Review of a minibinder designed against a marsupial galectin

The target was a galectin from Diprotodontia, or possibly one domain of it. Galectins are proteins that recognize β-galactoside sugars.

Target sequence: MAQPIAAYDMNLTQGAFIRIAGDILPDARHFSIDIGEDNSNFALHFNARFNYLGSHHVIICNTKRGDYFGRERKMKHFPFQRGARTEIFIAFDERFFVVKLHDGFVFSFLNRTDTERINYVGTHGDIAVRSLGFE

Starting binder, 66 residues: MRQTFDEAVKEFKKKKKKAGKNSSSVEVSEEDLIEIFKAAFGSISKALKKLLKSSPKGFRVAVEED

Predicted structure:
């Protein structure tokens, strides 16, 4: 069972680089990485789903404003394995997040919000985070 | 202003005449990915350079589907 990890008040601006390294639990259903203003407002919600909310082996990205998620972006590429170590790299560049997964898969996600800063990075679900790095 | 990352990937794929045009991703070299980053962002930030150097060989870039 993994504990959520959160960093607050980071004031990361354009050019920020975030690294998440962790171990996916052997019985993982899902995990998420949330990036935004606070724990209720995510410019990027990155959700890896092994078996969760009717999805199987997909990555769902979205934006959350208060209690409401926007339109999902679904990636069918799914390099995560239960019980395995993983790393996820996220660059914040003005209007985008650029995400690289440990296997070299790269995608972008539009910053749908007016935020120019990242004050919150959190993880939830079935990943035991070993390190959370910022630059 | 620059085009989006997804638009830059689509233009790259078109320009290079990649087979499997309807595929949801495309394999690219580091040099190709740098070209895509420049098309989307105008330059390669320190963050993007770190992103390029932090992994095993080869890259696969998502292609946005219509």
């Amino acid at each position: 069972m993994a504990q959520p990890i959160a960093a607050y008040d980071m004031n990361l601006t354009q050019g920020a680089f975030i690294r998440i390294a962790g171990d996916i639990l052997p019985d993982a259903r899902h995990f998420s990485i949330d990036i935004g203003e606070d724990n209720s407002n995510f410019a990027l919600h990155f959700n890896a789903r092994f078996n969760y909310l009717g999805s199987h082996h997909v990555i769902i990205c979205n934006t959350k404003r208060g209690d409401y998620f926007g339109r999902e972006r679904k990636m069918k590429h799914f390099p995560f394995q239960r019980g395995a170590r993983t790393e996820i790299f996220i660059a914040f560049d003005e209007r985008f997040f650029v995400v690289k997964l440990h296997d070299g898969f790269v995608f972008s996600f539009l910053n749908r919000t007016d935020t120019e800063r990242i004050n919150y990075v959190g993880t939830h679900g079935d990943i035991a985070v070993r390190s959370l790095g910022f630059e | 202003m620059r085009q989006t990352f997804d638009e830059a990937v689509k233009e790259f794929k078109k320009k290079k005449k990649k087979a499997g045009k309807n595929s949801s991703s495309v394999e690219v070299s580091e040099e190709d990915l740098i070209e895509i980053f420049k098309a989307a962002f105008g330059s390669i930030s320190k963050a993007l350079k770190k992103l390029l150097k932090s992994s095993p060989k080869g890259f696969r870039v998502a292609v946005e589907e219509d």

The site lay mostly on β-strands. It offered a nonpolar surface that included target Phe17, Phe89, Phe96 and Val98, bordered by charged residues such as Arg73, Lys100 and Glu135. The starting binder set its second and third helices against this surface, and its second strand formed backbone hydrogen bonds with target Gly104 and Val106.

All structures and effects on binding described here were computed, not measured in experiments. Each trial made one or more replacements in the template, the best-ranked binder at that point, and was judged against it.

Trial 1. Ser54Met ranked worse than the starting template. In the loop after the binder's third helix, serine had touched target Phe89 and hydrogen-bonded to Lys100. Methionine also reached target Phe17, but could bond to Lys100 only through its backbone. The added nonpolar contact may not have repaid the loss of a small polar side chain.

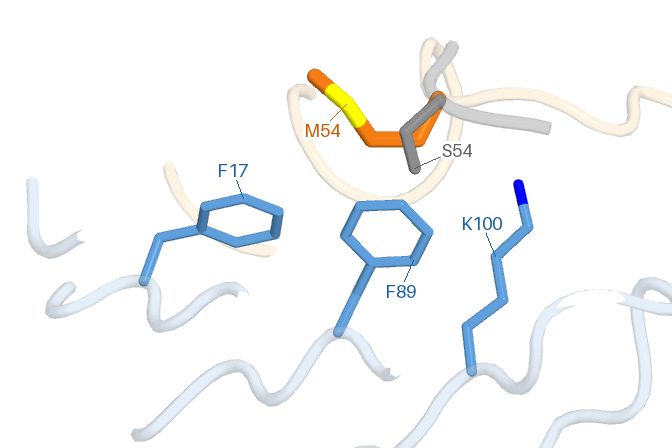
Ser54Met, with the old side chain in gray, the new one in orange and target Phe17, Phe89 and Lys100 in blue. Throughout, dashed lines are the polar contacts of just the one model drawn; the text goes by what most predictions agree on, which may be fewer bonds.

Trial 2. Leu51Trp/Pro56Ala ranked about level with the template and was not kept. In the third helix, Leu51 had rested against target Val98 and Lys100, whereas tryptophan met Phe17, Phe89 and Lys100 and gave up a backbone hydrogen bond to that lysine. Binder loop position 56 made no lasting contact as either residue. The replacements could have been individually neutral or could have cancelled out.

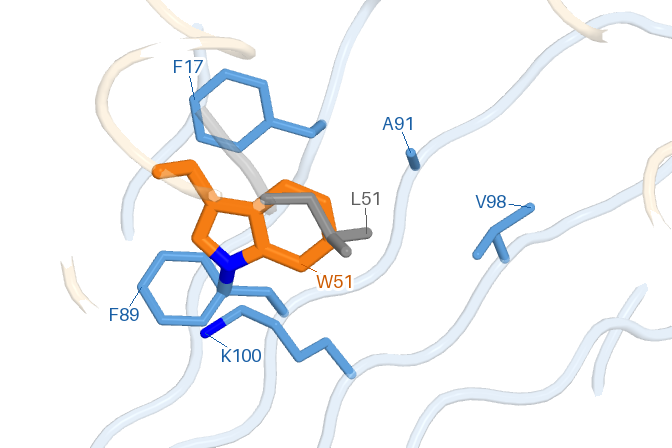
Leu51Trp beside target Phe17, Phe89, Val98 and Lys100.

Trial 3. Phe37Tyr was predicted to impair binding. Phenylalanine in the second helix had sat against target Val98, but tyrosine only grazed Val98 and Asp93, and binder Phe41 and Leu48 lost Val98 as well. The added hydroxyl was probably hard to accommodate in this nonpolar cluster.

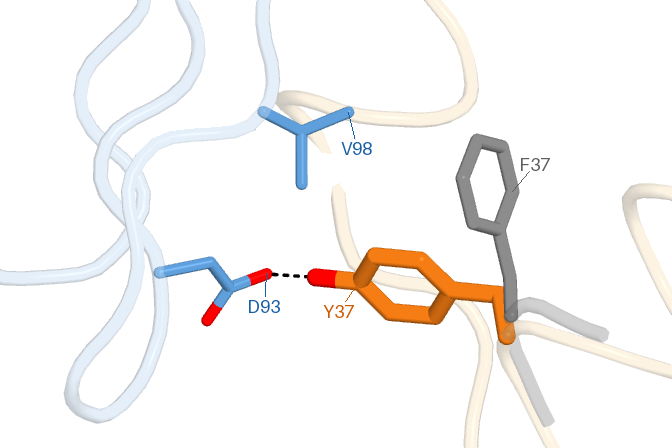
Phe37Tyr near target Asp93 and Val98.

Trial 4. Phe37Ser/Leu51Asp came out far behind in the prediction. Both original side chains had covered target Val98, and the variant could not be placed reliably, so its contacts were unknown. Exchanging large nonpolar groups for a small hydroxyl-bearing side chain and a carboxylate plausibly dismantled the hydrophobic center of the interface, although their shares could not be separated.

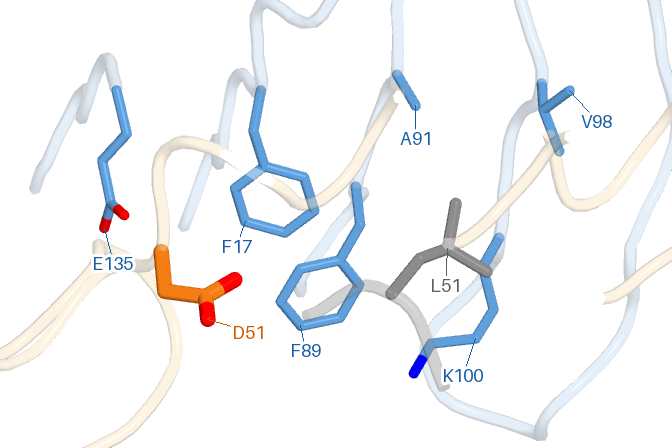
Leu51Asp, laid onto the template's pose, among target Phe17, Phe89, Val98 and Lys100.

Trial 5. Leu51Lys ranked far worse. Where leucine had contacted target Val98 and Lys100, the prediction gave no dependable arrangement for the variant. A likely reason was the cost of burying a charge on a nonpolar surface, perhaps compounded by repulsion from target Lys100.

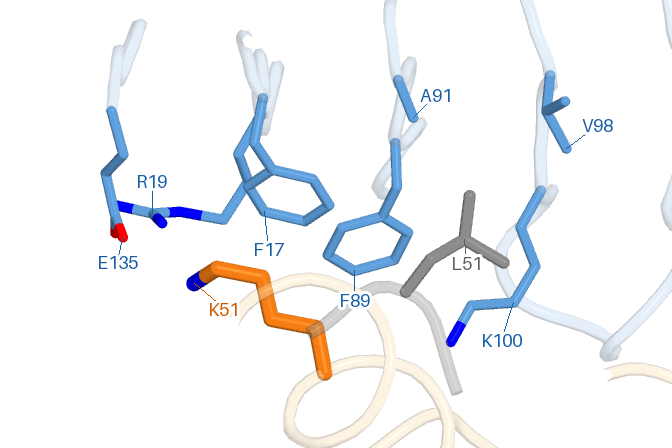
Leu51Lys, laid onto the template's pose, with target Phe17, Arg19, Phe89, Val98 and Lys100.

Trial 6. Leu51Trp ranked better and became part of the template. The position exchanged target Val98 and Lys100 for Phe17, Arg19, Glu87 and Phe89, where the broad indole ring probably suited the aromatic rings and long charged side chains. Elsewhere, binder Arg2 gained a salt bridge to target Asp93 and a backbone hydrogen bond to Arg95, while binder Asp6 lost its salt bridge to target Arg73. Comparison with trial 2 suggested that Pro56Ala had offset the benefit, possibly by loosening the loop.

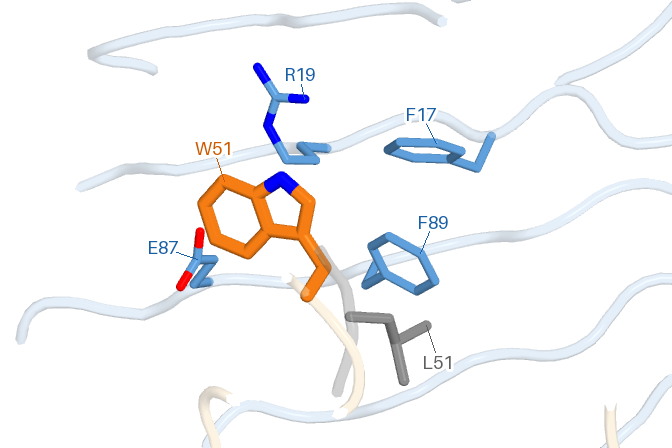
Leu51Trp with target Phe17, Arg19, Glu87 and Phe89, the old binder laid onto the new pose.

Trial 7. Phe41Leu came out behind the new template in the prediction. From the second helix, phenylalanine had spanned target Ala91, Phe92, Asp93, Phe96 and Val98. Leucine retained only Asp93 and Phe96, and binder Ala40 also lost target Phe96. Nonpolar character alone seemed insufficient without the reach and flat face of the ring.

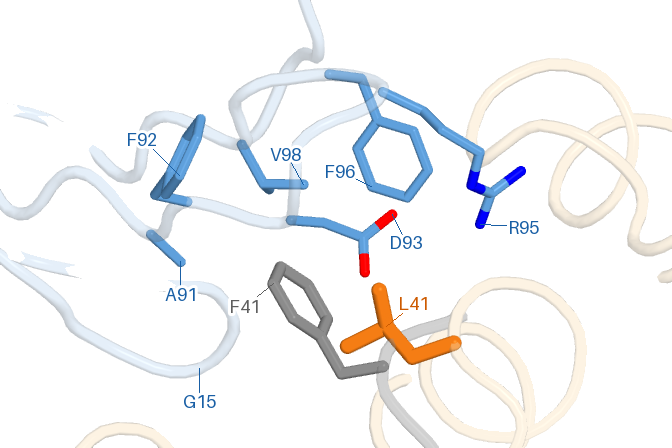
Phe41Leu beside target Ala91, Phe92, Asp93, Phe96 and Val98.

Trial 8. Arg2Asp was predicted to impair binding severely. Near the binder's N-terminus, arginine had paired with target Asp93 and made a backbone hydrogen bond to Arg95, despite their like charges. Aspartate instead lay by target Arg73 and bonded to the backbone of Leu110. The binder shifted, and its residues 3 to 5 lost contacts with target Arg95 and Phe96. Reversing the charge presumably removed an anchor for this segment.

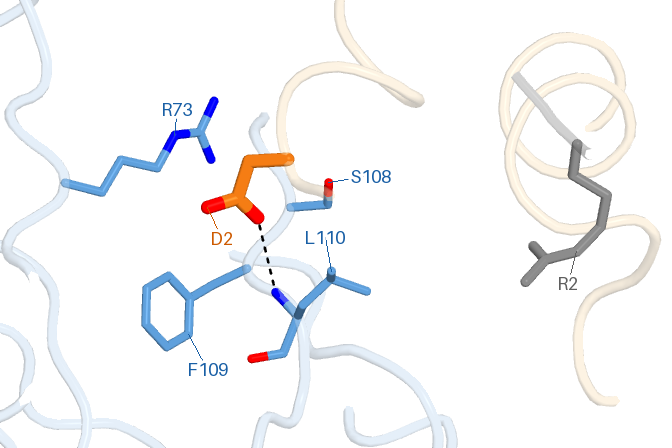
Arg2Asp with target Arg73, Ser108, Phe109 and Leu110, the old binder laid onto the new pose.

Trial 9. Arg2Leu/Arg60Val ranked far worse. Leu2 could form no salt bridge with target Asp93 and merely brushed Arg95. In the binder's second strand, Val60 preserved the backbone bonds to target Gly104 and Val106. The binder shifted and shed the same N-terminal contacts as in trial 8, which pointed toward the loss of Arg2 without clearing Arg60Val.

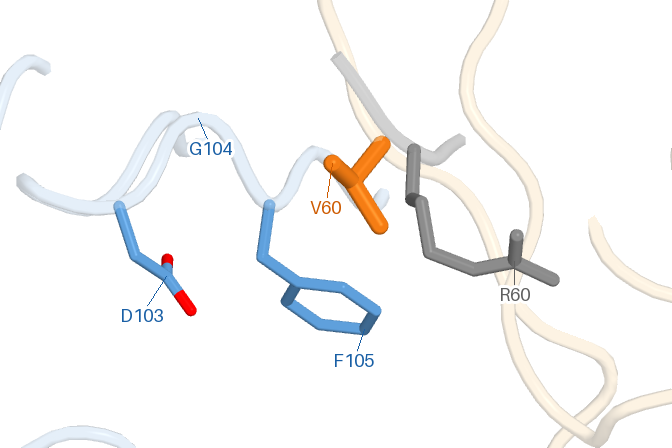
Arg60Val alongside target Asp103, Gly104 and Phe105.

Trial 10. Pro56Ser/Asp66Ile left the ranking essentially unchanged, and the template stayed as it was. Neither original residue had held a steady contact. Ser56 only skimmed target Gly104, but the C-terminal Ile66 settled among Cys61, Arg73, Met75, Phe107 and Phe109, pairing its backbone with Ser108 and Leu110. Meanwhile, binder Asp6 lost its hydrogen bond to target Ser108, and binder Glu64 its salt bridge to target Arg73. Those losses, or removal of the proline, may have balanced the new contacts.

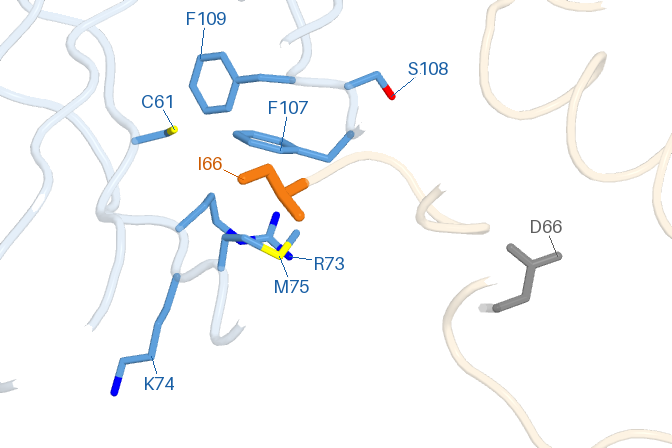
Asp66Ile among target Cys61, Arg73, Met75, Phe107 and Phe109, the old binder laid onto the new pose.

Trial 11. With Phe59Leu, the design ranked worse. This residue of the second strand had touched target Lys100 and Gly104, and leucine kept only Gly104. The aromatic ring probably gave the lysine's hydrocarbon stem a surface that the shorter leucine could not supply.

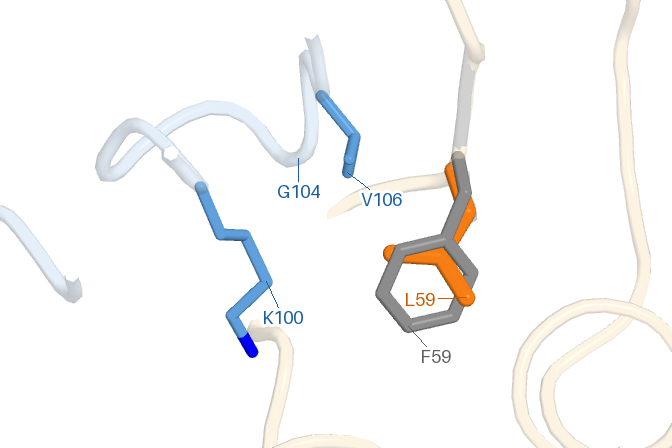
Phe59Leu near target Lys100, Gly104 and Val106.

Trial 12. Leu48Ala/Asp66Ile came out ahead in the prediction, and both replacements joined Trp51 in the template. In the third helix, Ala48 kept target Phe17 but released Phe89, while binder Phe37 gained target Phe17 and Val106. Ile66 replaced an unengaged aspartate and made the same contacts as in trial 10, around target Met75, Phe107 and Phe109. Isoleucine plausibly suited that largely nonpolar patch, and alanine may have let the helices settle differently. Neither was tried alone, so the credit belonged to the pair.

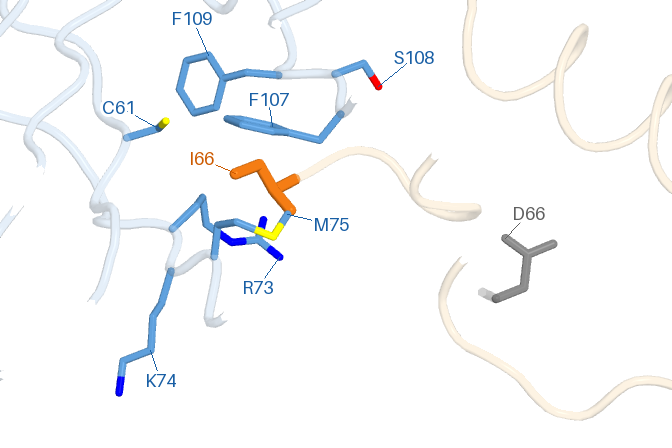
Asp66Ile beside target Cys61, Met75, Phe107, Ser108 and Phe109, the old binder laid onto the new pose.

Trial 13. Ile44Leu ranked worse than this template. In the loop between the second and third helices, leucine made fuller contact with target Phe17 than isoleucine had. However, binder Arg2 lost its bonds to target Asp93 and Arg95, and binder Phe5 lost target Phe96. These distant losses may have outweighed the gain, though the local contacts did not explain them.

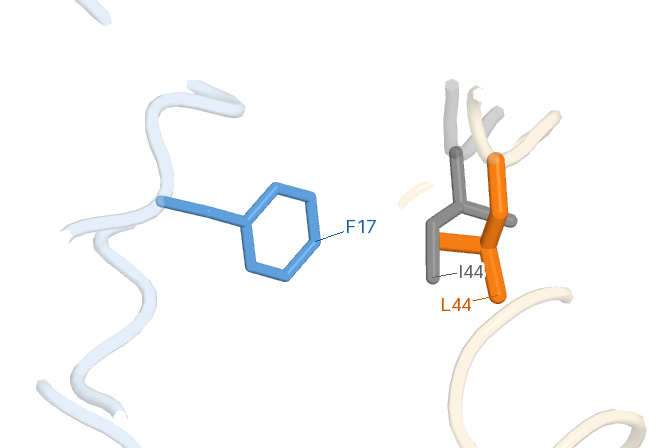
Ile44Leu next to target Phe17.

Trial 14. Ala47Arg/Ser54Ala came out about even in the prediction and was not adopted. In the third helix, Arg47 added a salt bridge to target Glu135, which alanine had simply touched. Ala54 lost serine's hydrogen bond to target Glu87 but retained the backbone bond to Lys100. The gain may have balanced the loss, or both may have mattered little.

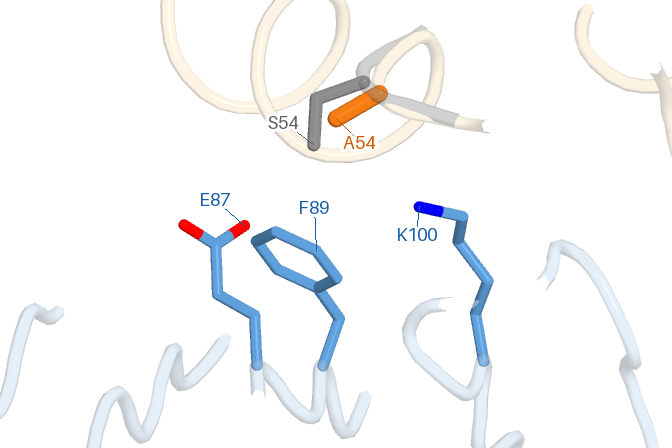
Ser54Ala with target Glu87, Phe89 and Lys100.

Trial 15. Ser54Ala/Gly58Thr fell far behind in the prediction. Ala54 kept only faint contact with target Glu87 and Lys100, without serine's hydrogen bonds, and Thr58 lost glycine's light touch on Asp103 and Gly104. Glycine permits backbone angles that are difficult for β-branched threonine, so the loop may have been distorted. Trial 14 made Gly58Thr the likelier cause, but neither replacement was isolated.

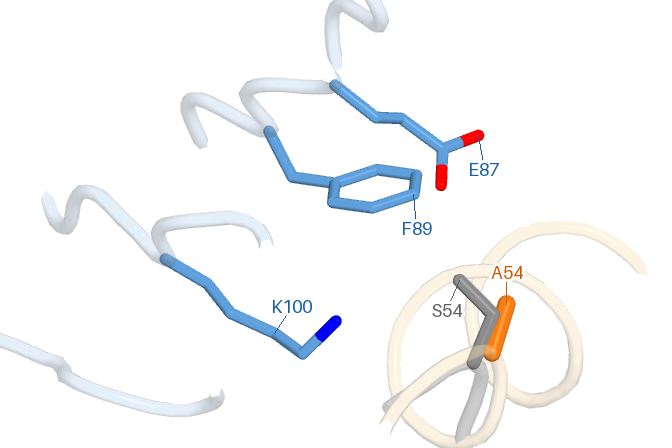
Ser54Ala near target Glu87, Phe89 and Lys100.

Trial 16. Gln3Trp/Phe5Val ranked far worse. Gln3, in the N-terminal loop, had made a backbone hydrogen bond to target Arg95, and Phe5, in the first helix, had covered Phe96, Val98, Val106 and Ser108. No trustworthy placement emerged for the variant. Valine was probably too small to fill the ring's place, although the bulky tryptophan could also have interfered.

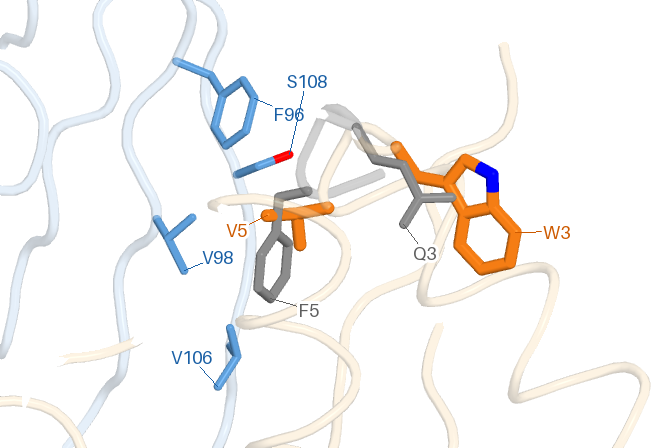
Gln3Trp/Phe5Val with target Phe96, Val98, Val106 and Ser108.

Trial 17. Gln3Tyr/Phe5Ile was predicted to impair binding greatly. Tyr3 lost the bond to target Arg95. Ile5 touched target Asp93 and Val98, with a backbone bond to the former, but no longer reached Phe96, Val106 or Ser108. Binder Arg2 also lost its links to target Gln14, Asp93 and Arg95. As in trial 16, an aromatic residue at position 3 combined with a smaller, branched one at position 5 appeared to fit poorly.

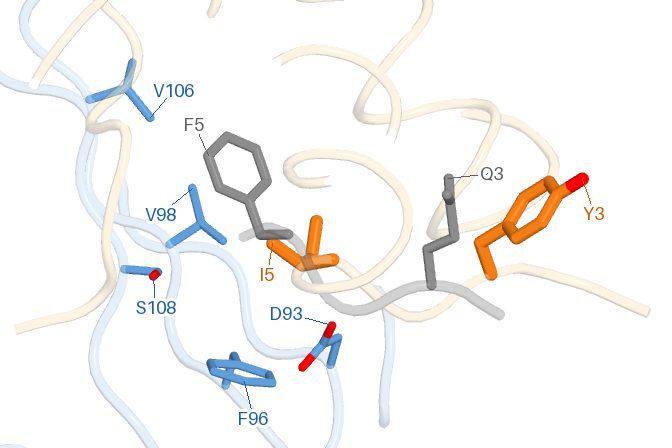
Gln3Tyr/Phe5Ile with target Asp93, Phe96, Val98, Val106 and Ser108.

Trial 18. Thr4Asn/Pro56Ser ranked worse. In the N-terminal loop, Asn4 kept threonine's contact with target Phe96 and added Arg95, while position 56 traded a marginal contact with target His102 for one with Asp103. Binder Arg2 again let go of target Gln14, Asp93 and Arg95. That disturbance or a more flexible loop at position 56 could have accounted for the result.

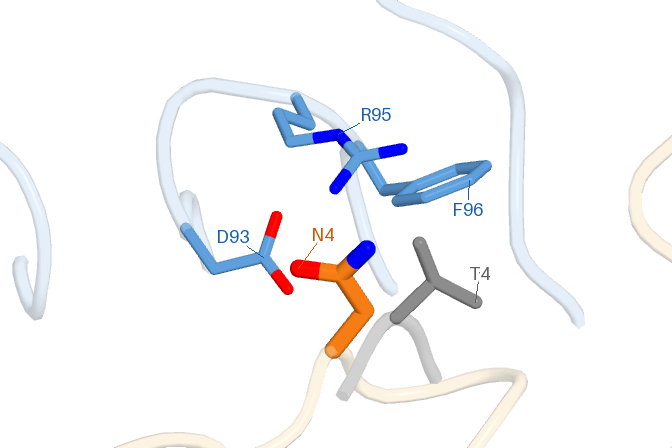
Thr4Asn beside target Asp93, Arg95 and Phe96.

The best design overall came from trial 12 and carried Leu48Ala/Leu51Trp/Asp66Ile. It ranked better than the starting binder, and its interface was predicted with confidence.

Final sequence: MRQTFDEAVKEFKKKKKKAGKNSSSVEVSEEDLIEIFKAAFGSISKAAKKWLKSSPKGFRVAVEEI

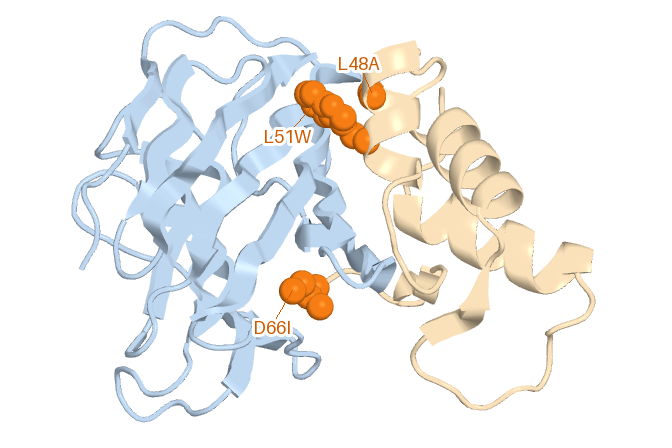
The final complex, with the target in pale blue, the binder in pale orange and the side chains of Leu48Ala/Leu51Trp/Asp66Ile as orange spheres.

On this target, the predictions favored large aromatic side chains over the nonpolar sheet. Binder Phe5, Phe37 and Phe41 together covered target Phe96, Val98 and Val106, and binder Phe59 lay against target Lys100. Tryptophan at binder position 51, against target Phe17, Arg19 and Phe89, was the only replacement predicted to improve binding alone. A small residue at 48 and a nonpolar one at 66 were favored as a pair, with Ile66 extending the interface to target Met75, Phe107 and Phe109.

Around that center, the preferred design kept a positive Arg2 by target Asp93, a small polar Ser54 by target Glu87, and backbone pairing from binder residues 60, 62 and 66 to the target stretch from Gly104 to Leu110. Evidence from paired replacements also supported retaining binder Gln3, Thr4, Pro56 and Gly58. The predictions disfavored charge at position 51, hydroxyl-bearing residues at 37, leucine at 41, 44 or 59, methionine at 54, and changes that pulled the binder's N-terminus away from target Asp93, Arg95 and Phe96.